Q: A lysine in a loop of the target, the archaeal DNA-directed RNA polymerase subunit Rpo4, meets both chains of this antibody Fv.

The target is MIGKRVLSQEPVTLAEVKELTEAREKEGELTYEQTLTMDYCNKFAKLDKKKAEELIAEVEGLEKLSRRHAISLSDLLPSNADEIKLLFSKEHFVLSDEEISKLLDIVGKYKG

The starting design is VH: QVQLVQSGGGLVKPGGSLRLSCAASGFTINYSYISWIRQAPGKGLEWVSDIIALFNLIEYADFVKGRLTISRDNVKNSMYLHMNSLRVEDTAVYYCARSLQLSIVWGQGTLVTVSA VL: EIVMTQSPGTLSLSPGETATLSCRASQMVSPYSVAWYQQRRGQAPRLLIYGASNLYTDTPDRFRGSGSGTDFILTISRLEPEDFAVYYCQYVDFLGSTFGQGTKLEIK

Backbone model:
Amino acid sequence: MIGKRVLSQEPVTLAEVKELTEAREKEGELTYEQTLTMDYCNKFAKLDKKKAEELIAEVEGLEKLSRRHAISLSDLLPSNADEIKLLFSKEHFVLSDEEISKLLDIVGKYKG
Amino acid sequence: QVQLVQSGGGLVKPGGSLRLSCAASGFTINYSYISWIRQAPGKGLEWVSDIIALFNLIEYADFVKGRLTISRDNVKNSMYLHMNSLRVEDTAVYYCARSLQLSIVWGQGTLVTVSA
Amino acid sequence: EIVMTQSPGTLSLSPGETATLSCRASQMVSPYSVAWYQQRRGQAPRLLIYGASNLYTDTPDRFRGSGSGTDFILTISRLEPEDFAVYYCQYVDFLGSTFGQGTKLEIK
Repeated sequence: MIGKRVLSQEPVTLAEVKELTEAREKEGELTYEQTLTMDYCNKFAKLDKKKAEELIAEVEGLEKLSRRHAISLSDLLPSNADEIKLLFSKEHFVLSDEEISKLLDIVGKYKG
Repeated sequence: QVQLVQSGGGLVKPGGSLRLSCAASGFTINYSYISWIRQAPGKGLEWVSDIIALFNLIEYADFVKGRLTISRDNVKNSMYLHMNSLRVEDTAVYYCARSLQLSIVWGQGTLVTVSA
Repeated sequence: EIVMTQSPGTLSLSPGETATLSCRASQMVSPYSVAWYQQRRGQAPRLLIYGASNLYTDTPDRFRGSGSGTDFILTISRLEPEDFAVYYCQYVDFLGSTFGQGTKLEIK
């Protein structure tokens, strides 16, 4: 599953997993599992590593949000307020309309 | 009105399998956060798994060790908990719950009994 | 992994008294990740407090959540008969959720 396939027991973005897998491919043939990971990252990683880390830094500026929340935003790039609310549905905090708008503005910089 | 109706419980032998159903009305399962929480008889609450279906974000508690999986059927607007390699300690009432911005709706609970 | 330890296991009080229920996390946690639930006999759990101290919709104001770091407290003033139930604290993060083992608040 997303997040649980991190290489170091620490959370990483899909962008970073893609970069690591591409580096491994240049050194030799990928294993079957590495090929599945590359296919997944090619299909679902939306940002390169540099842009993902820039987005993460902006999101971490919000008090309620952790790096893991920021990684989810980087990987998924939600398009509207309802998707933001859904992404954070399990949290024991509520994002204000202002906080949601700020997140949409941040994410919007990277969606093109 | 938002509701979750559960089914699929029962008695099963150790090592067996069972599928629990959680059917939603009043909202679309694909645009929902759904969790599974269990409670052994006379014991406390224990989180089992959750899913945000739209994003395919799924988490499992460590104690299920890949024995339980979640799936969904958007046509039936239902979530399923597939339970395999069941053990006696999996005996519990299993609840599904939908959360959105702290609004929580619980299913009625389904008893699973694992016994020889 | 975070363990939530509740105390006492059972608390026996009379209506009108004040109950104090404790929940300790195994390491420092954000109060934004902590909630309290009530479960009456034969019923599904009900959210009372979110973000450690915020009353959920329809939670009576005699309920109060407080605490930070590793120590979180639920205080129930002027106990009503319907308040005699089991109470759980919950920690949530991106990897999952953990409930405390519960405190049973019983009448007497």

What surrounds that lysine?

A: Target Lys90 forms a salt bridge with heavy Asp50. Nearby, target His92 rests against the light chain and CDR-H3, while CDR-H2 covers helical Leu76, Glu83, Leu86 and Leu87. All structures and outcomes here are computed predictions, not laboratory measurements. Antibody residues are marked heavy or light, the rest are the target's, and numbering is sequential along each chain.

Q: What does heavy Leu54Tyr do?

A: This CDR-H2 leucine lies against Glu83 and Leu86. The variant outperforms the start in silico and becomes the running best. Tyrosine keeps both contacts and hydrogen-bonds to Glu83, so a ring tipped with a hydroxyl probably suits this partly acidic patch.

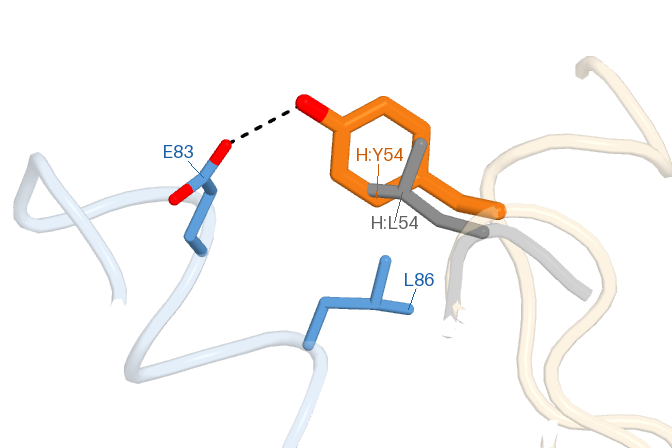
Heavy Leu54Tyr beside Glu83 and Leu86, with the old side chain gray, the new one orange and target residues blue. Throughout, dashed lines are the polar contacts of just the one model drawn; only those that persist from model to model count as bonds in the text.

Q: And heavy Leu57Phe/light Tyr50Phe?

A: Heavy Leu57, in CDR-H2, touches Ile2, and light Tyr50, in the framework, touches His92. The pair ranks worse and is dropped. Heavy Phe57 moves to Leu87, while light Phe50 stays on His92. Either the added bulk or the missing hydroxyl could be responsible.

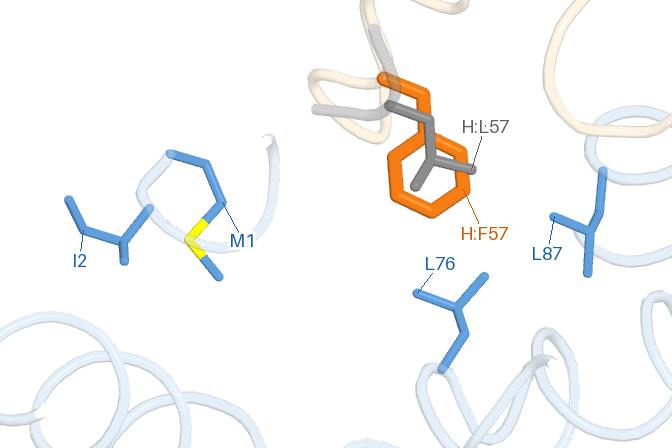
Heavy Leu57Phe with target Ile2, Leu76 and Leu87.

Q: What about heavy Tyr33Ala/Gln101Asn?

A: The CDR-H1 tyrosine leans on Ser89 and Lys90, and the CDR-H3 glutamine grazes Lys85, Phe88, Ser89 and Val94. This is a better predicted binder, and both substitutions carry forward. Alanine still meets Lys90, and asparagine hydrogen-bonds to the backbone of Lys85 and, through its own backbone, to Ser89. Light Gly51 loses a backbone bond to His92. Smaller side chains may let the target loop settle closer, though neither earns separate credit.

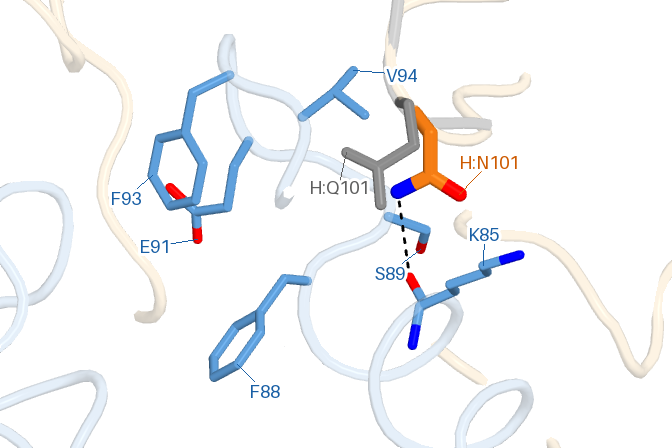
Heavy Gln101Asn with target Lys85, Phe88, Ser89 and Val94.

Q: How does light Ser30Asn fare?

A: This CDR-L1 serine has no consistent partner. The variant ranks about level, so serine stays. Asparagine only brushes Glu63 and Lys64, probably too lightly to matter.

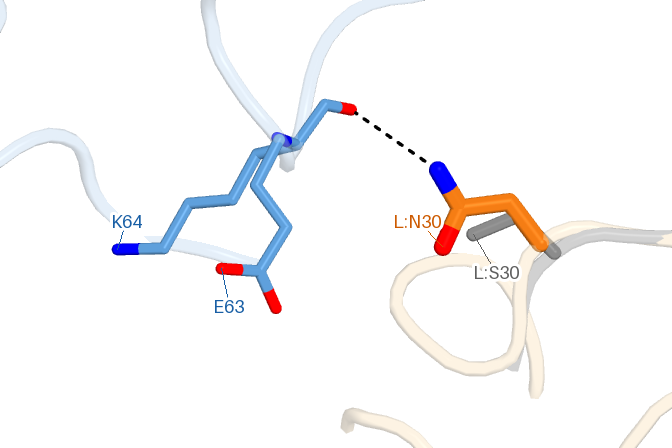
Light Ser30Asn near target Glu63 and Lys64.

Q: And light Ser33Gly?

A: This serine, in the same loop, also lacks a lasting contact. The result is comparable by the score and is not kept. Glycine grazes His92 and light Gly51 regains its bond there, but heavy-chain contacts with Lys90 and Lys85 are lost, perhaps cancelling the gain.

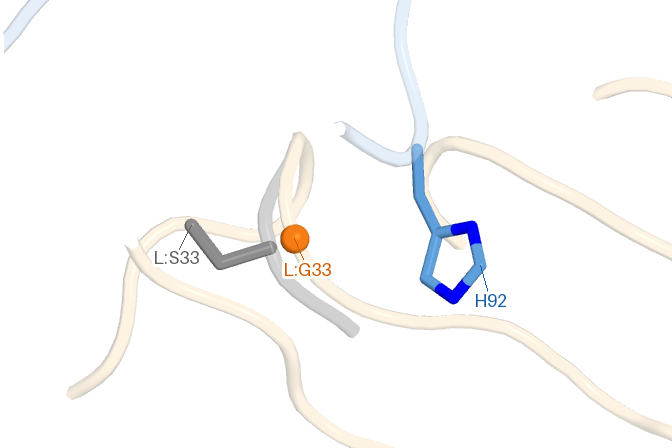
Light Ser33Gly near target His92.

Q: What happens with heavy Ser99Gln?

A: This CDR-H3 serine sits against Lys90. The variant is superior by the score and becomes the running best. Glutamine hydrogen-bonds to His92 and to both backbone and side chain of Lys90. The pose shifts: heavy Ser35 gains a bond to Lys90, heavy Asn101 trades the backbone of Lys85 for that of Phe88, and light Asp93 loses a salt bridge to Arg68. The longer amide probably reaches partners that serine cannot.

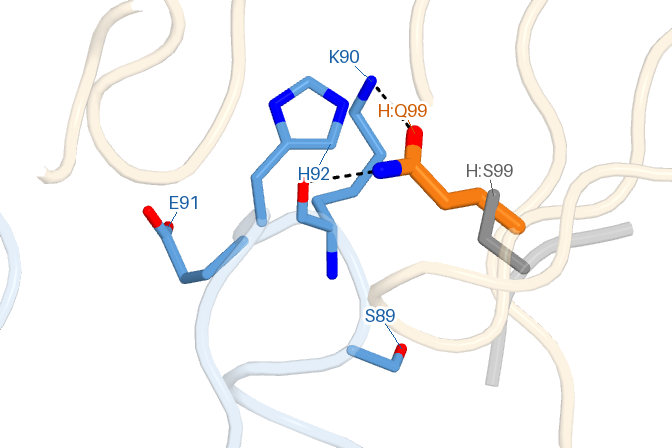
Heavy Ser99Gln with target Ser89, Lys90, Glu91 and His92.

Q: What about light Ser97Ala?

A: This CDR-L3 serine makes no regular contact with the target. The variant underperforms in silico and is set aside. Alanine makes none either, yet the pose moves, and heavy Ser35 and heavy Gln99 lose their bonds to the Lys90 side chain. The hydroxyl may support the site indirectly.

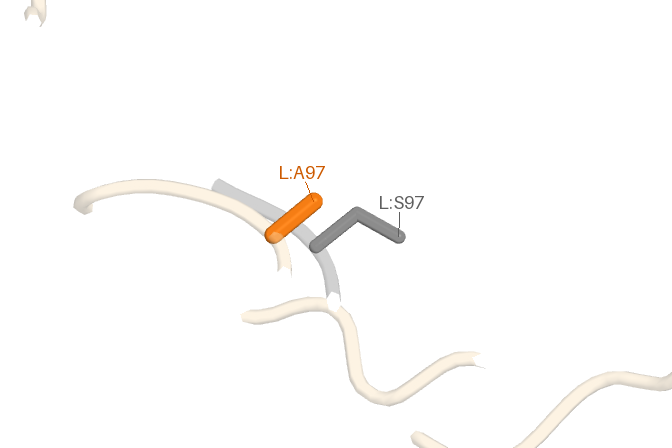
Light Ser97Ala, with no target residue close enough to draw.

Q: And heavy Tyr54Leu/Asn56Gly?

A: In CDR-H2, the tyrosine bonds to Glu83 and touches Leu86, while the asparagine has no stable partner. This is a poorer predicted binder, so neither is kept. Leucine retains only Leu86. Losing Glu83 is a likely cost, given the earlier single substitution here, though glycine may contribute.

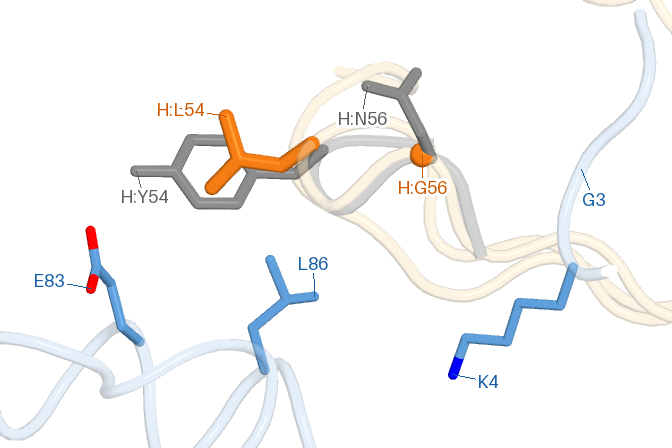
Heavy Tyr54Leu/Asn56Gly with target Gly3, Lys4, Glu83 and Leu86.

Q: How does heavy Tyr31Asn/light Val92Thr do?

A: The CDR-H1 tyrosine skims Leu86, and the CDR-L3 valine skims Lys90, Glu91 and His92. The pair ranks worse and is dropped. Asparagine still skims Leu86 and threonine hydrogen-bonds to His92, but the pose shifts, and heavy Ser35 and heavy Gln99 lose their bonds to Lys90. That loss plausibly outweighs the gain.

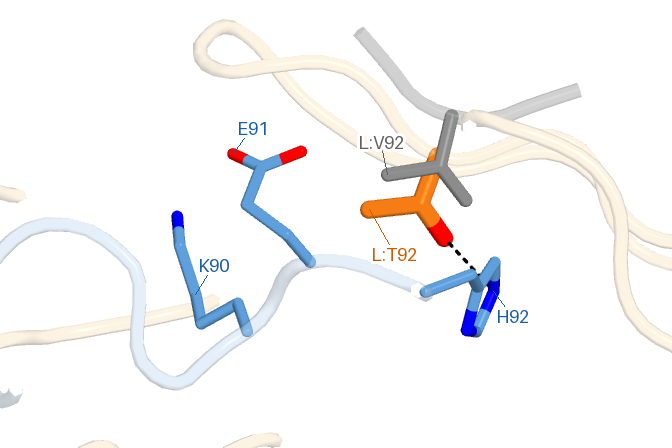
Light Val92Thr with target Lys90, Glu91 and His92.

Q: And light Ser33Gly/Val92Thr?

A: The serine has no steady partner, and the valine lightly meets the Lys90 loop. The variant is inferior by the score and is discarded. Both new residues merely graze the target, and the same heavy-chain bonds to the Lys90 side chain disappear. Threonine is the likelier cause, although glycine's neutral result comes from an earlier design.

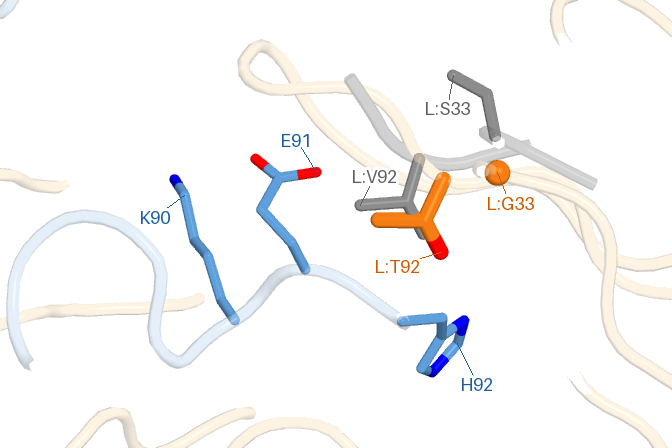
Light Ser33Gly/Val92Thr with target Lys90, Glu91 and His92.

Q: What does light Ser30Asn do on the present running best?

A: The serine still holds nothing on the target. The two designs perform alike in silico, and serine stays. Asparagine now bonds to the backbone of Glu63, while heavy Lys65 comes near the like-charged Lys4. These may offset each other, or a peripheral bond may simply add little.

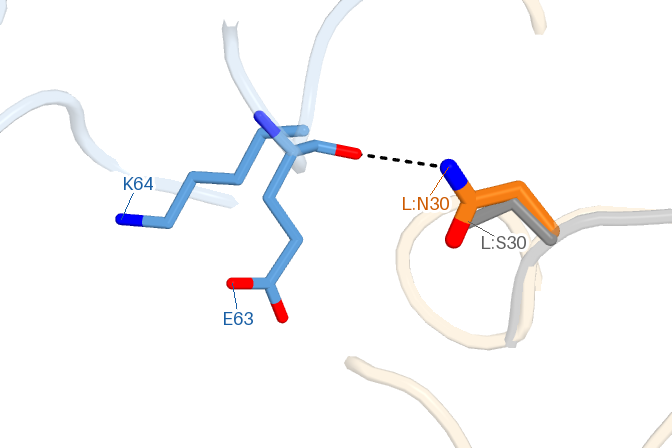
Light Ser30Asn beside target Glu63 and Lys64.

Q: What about heavy Asn56Gly/light Val92Thr?

A: The asparagine lacks a regular contact, and the valine brushes the Lys90 loop. The pair underperforms in silico and is not adopted. Glycine finds no partner and threonine bonds to His92, but the pose shifts, costing light Asp93 its bonds to Ser66 and Arg68 and light Phe94 its contact with Phe88. A polar group in place of the valine may unsettle its neighbours.

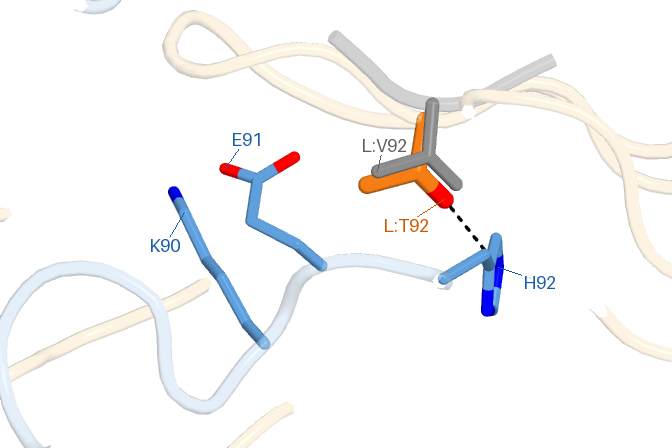
Light Val92Thr beside target Lys90, Glu91 and His92.

Q: And light Ser30Asn/Pro31Lys?

A: Neither CDR-L1 residue reliably touches the target. The variant ranks worse, leaving the running best unchanged. Asparagine bonds to the backbone of Lys64, the new lysine finds no partner, and the shifted pose loses hydrogen bonds to Lys90 and Ser66. Since the asparagine alone is neutral, replacing proline is the likely cause, perhaps by loosening the loop.

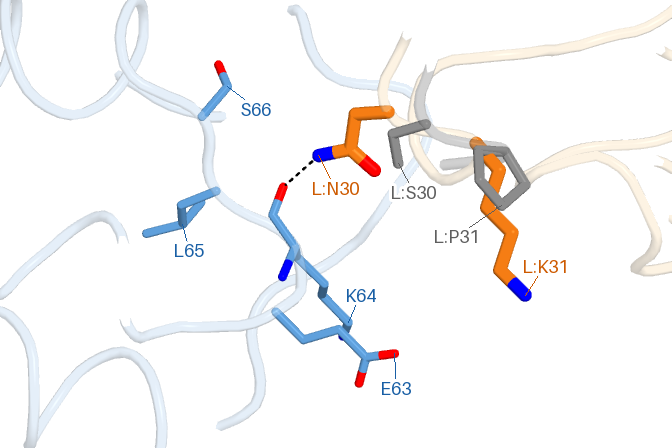
Light Ser30Asn/Pro31Lys with target Glu63, Lys64, Leu65 and Ser66.

Q: How does heavy Leu57Met fare?

A: In the running best, this leucine rests on Leu76. Methionine gives a poorer predicted binder, so leucine stays. The new side chain meets Leu87 instead, the pose moves, light Phe94 loses Leu87, and light Asp93 loses its bonds to Ser66 and Arg68. Phenylalanine here also goes to Leu87, suggesting that longer side chains crowd that spot.

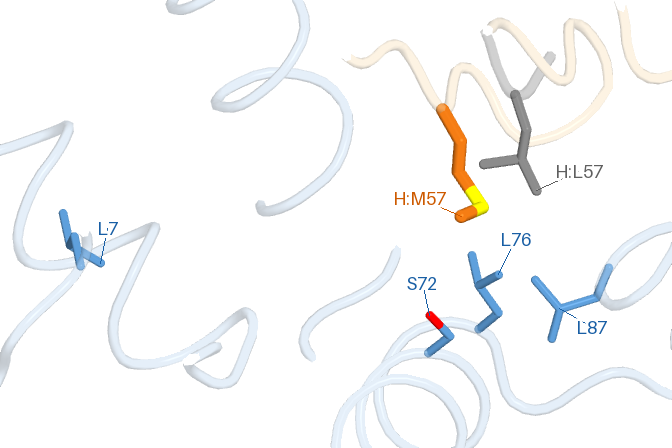
Heavy Leu57Met with target Ser72, Leu76 and Leu87.

Q: What about heavy Tyr31Asn/Leu100Gln?

A: The tyrosine just reaches Leu86, and the CDR-H3 leucine just reaches Ser89. The variant ranks about the same and is not carried forward. Both replacements keep those faint contacts, so these positions probably contribute little.

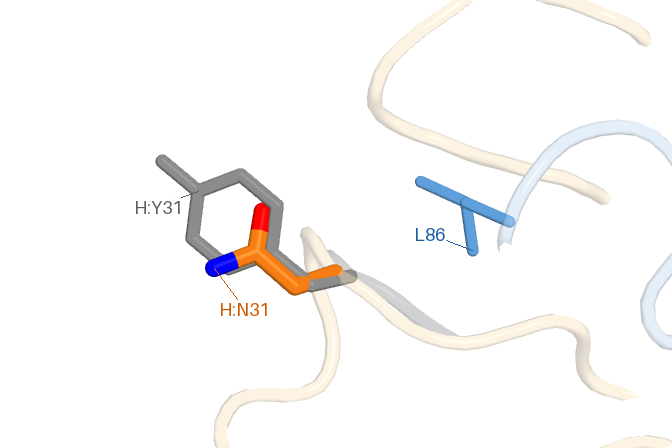
Heavy Tyr31Asn near target Leu86.

Q: And light Tyr32Gln?

A: This CDR-L1 tyrosine hydrogen-bonds to Glu63 and lies against it, Lys64 and Phe93. The variant is inferior by the score and is dropped. Glutamine keeps Phe93 and bonds to the backbone of Lys64 but gives up Glu63, while light Ala35 and light Tyr37 lose contacts with His92. The ring probably spans this surface better than a flexible amide.

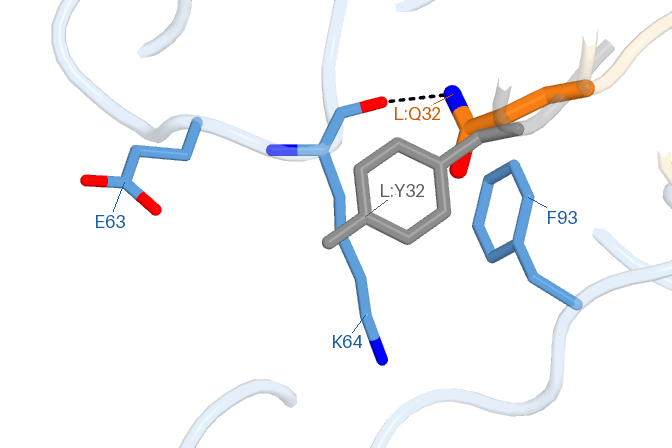
Light Tyr32Gln with target Glu63, Lys64 and Phe93.

Q: Which design is best overall?

A: Heavy Tyr33Ala/Leu54Tyr/Ser99Gln/Gln101Asn, with the light chain unchanged, ranks far better than the start, and its interface is predicted with confidence.

Its sequence is VH: QVQLVQSGGGLVKPGGSLRLSCAASGFTINYSAISWIRQAPGKGLEWVSDIIAYFNLIEYADFVKGRLTISRDNVKNSMYLHMNSLRVEDTAVYYCARQLNLSIVWGQGTLVTVSA VL: EIVMTQSPGTLSLSPGETATLSCRASQMVSPYSVAWYQQRRGQAPRLLIYGASNLYTDTPDRFRGSGSGTDFILTISRLEPEDFAVYYCQYVDFLGSTFGQGTKLEIK

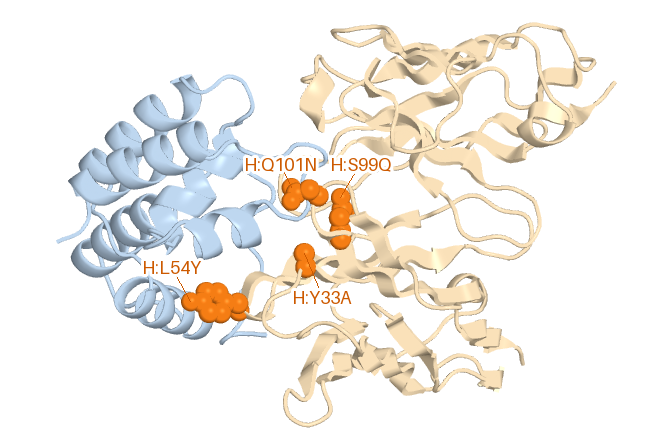
The whole final complex, with the target pale blue, the binder pale orange and side chains that differ from the start as orange spheres.

Q: What does this target want from a binder?

A: The predictions favor polar partners for the Lys90 loop: acidic heavy Asp50 and the hydroxyl of heavy Ser35 at the lysine, the long amide of heavy Gln99 linking it to His92, and heavy Asn101 along the backbone, accompanied by small heavy Ala33. His92 also sits among heavy Leu102 and light Ala35, Tyr37 and Tyr50.

For the helical leucines they favor hydrophobic heavy Ile52, Phe55 and Leu57, along with light Phe94. Tyrosine suits places where a glutamate borders nonpolar surface, with heavy Tyr54 at Glu83 and light Tyr32 at Glu63.

They disfavor longer side chains at heavy 57 and every pairing containing light Val92Thr, though that substitution never appears alone. They also favor keeping light Pro31 and light Ser97, which lack direct contacts, and avoiding new hydrogen bonds that come at the expense of those around Lys90.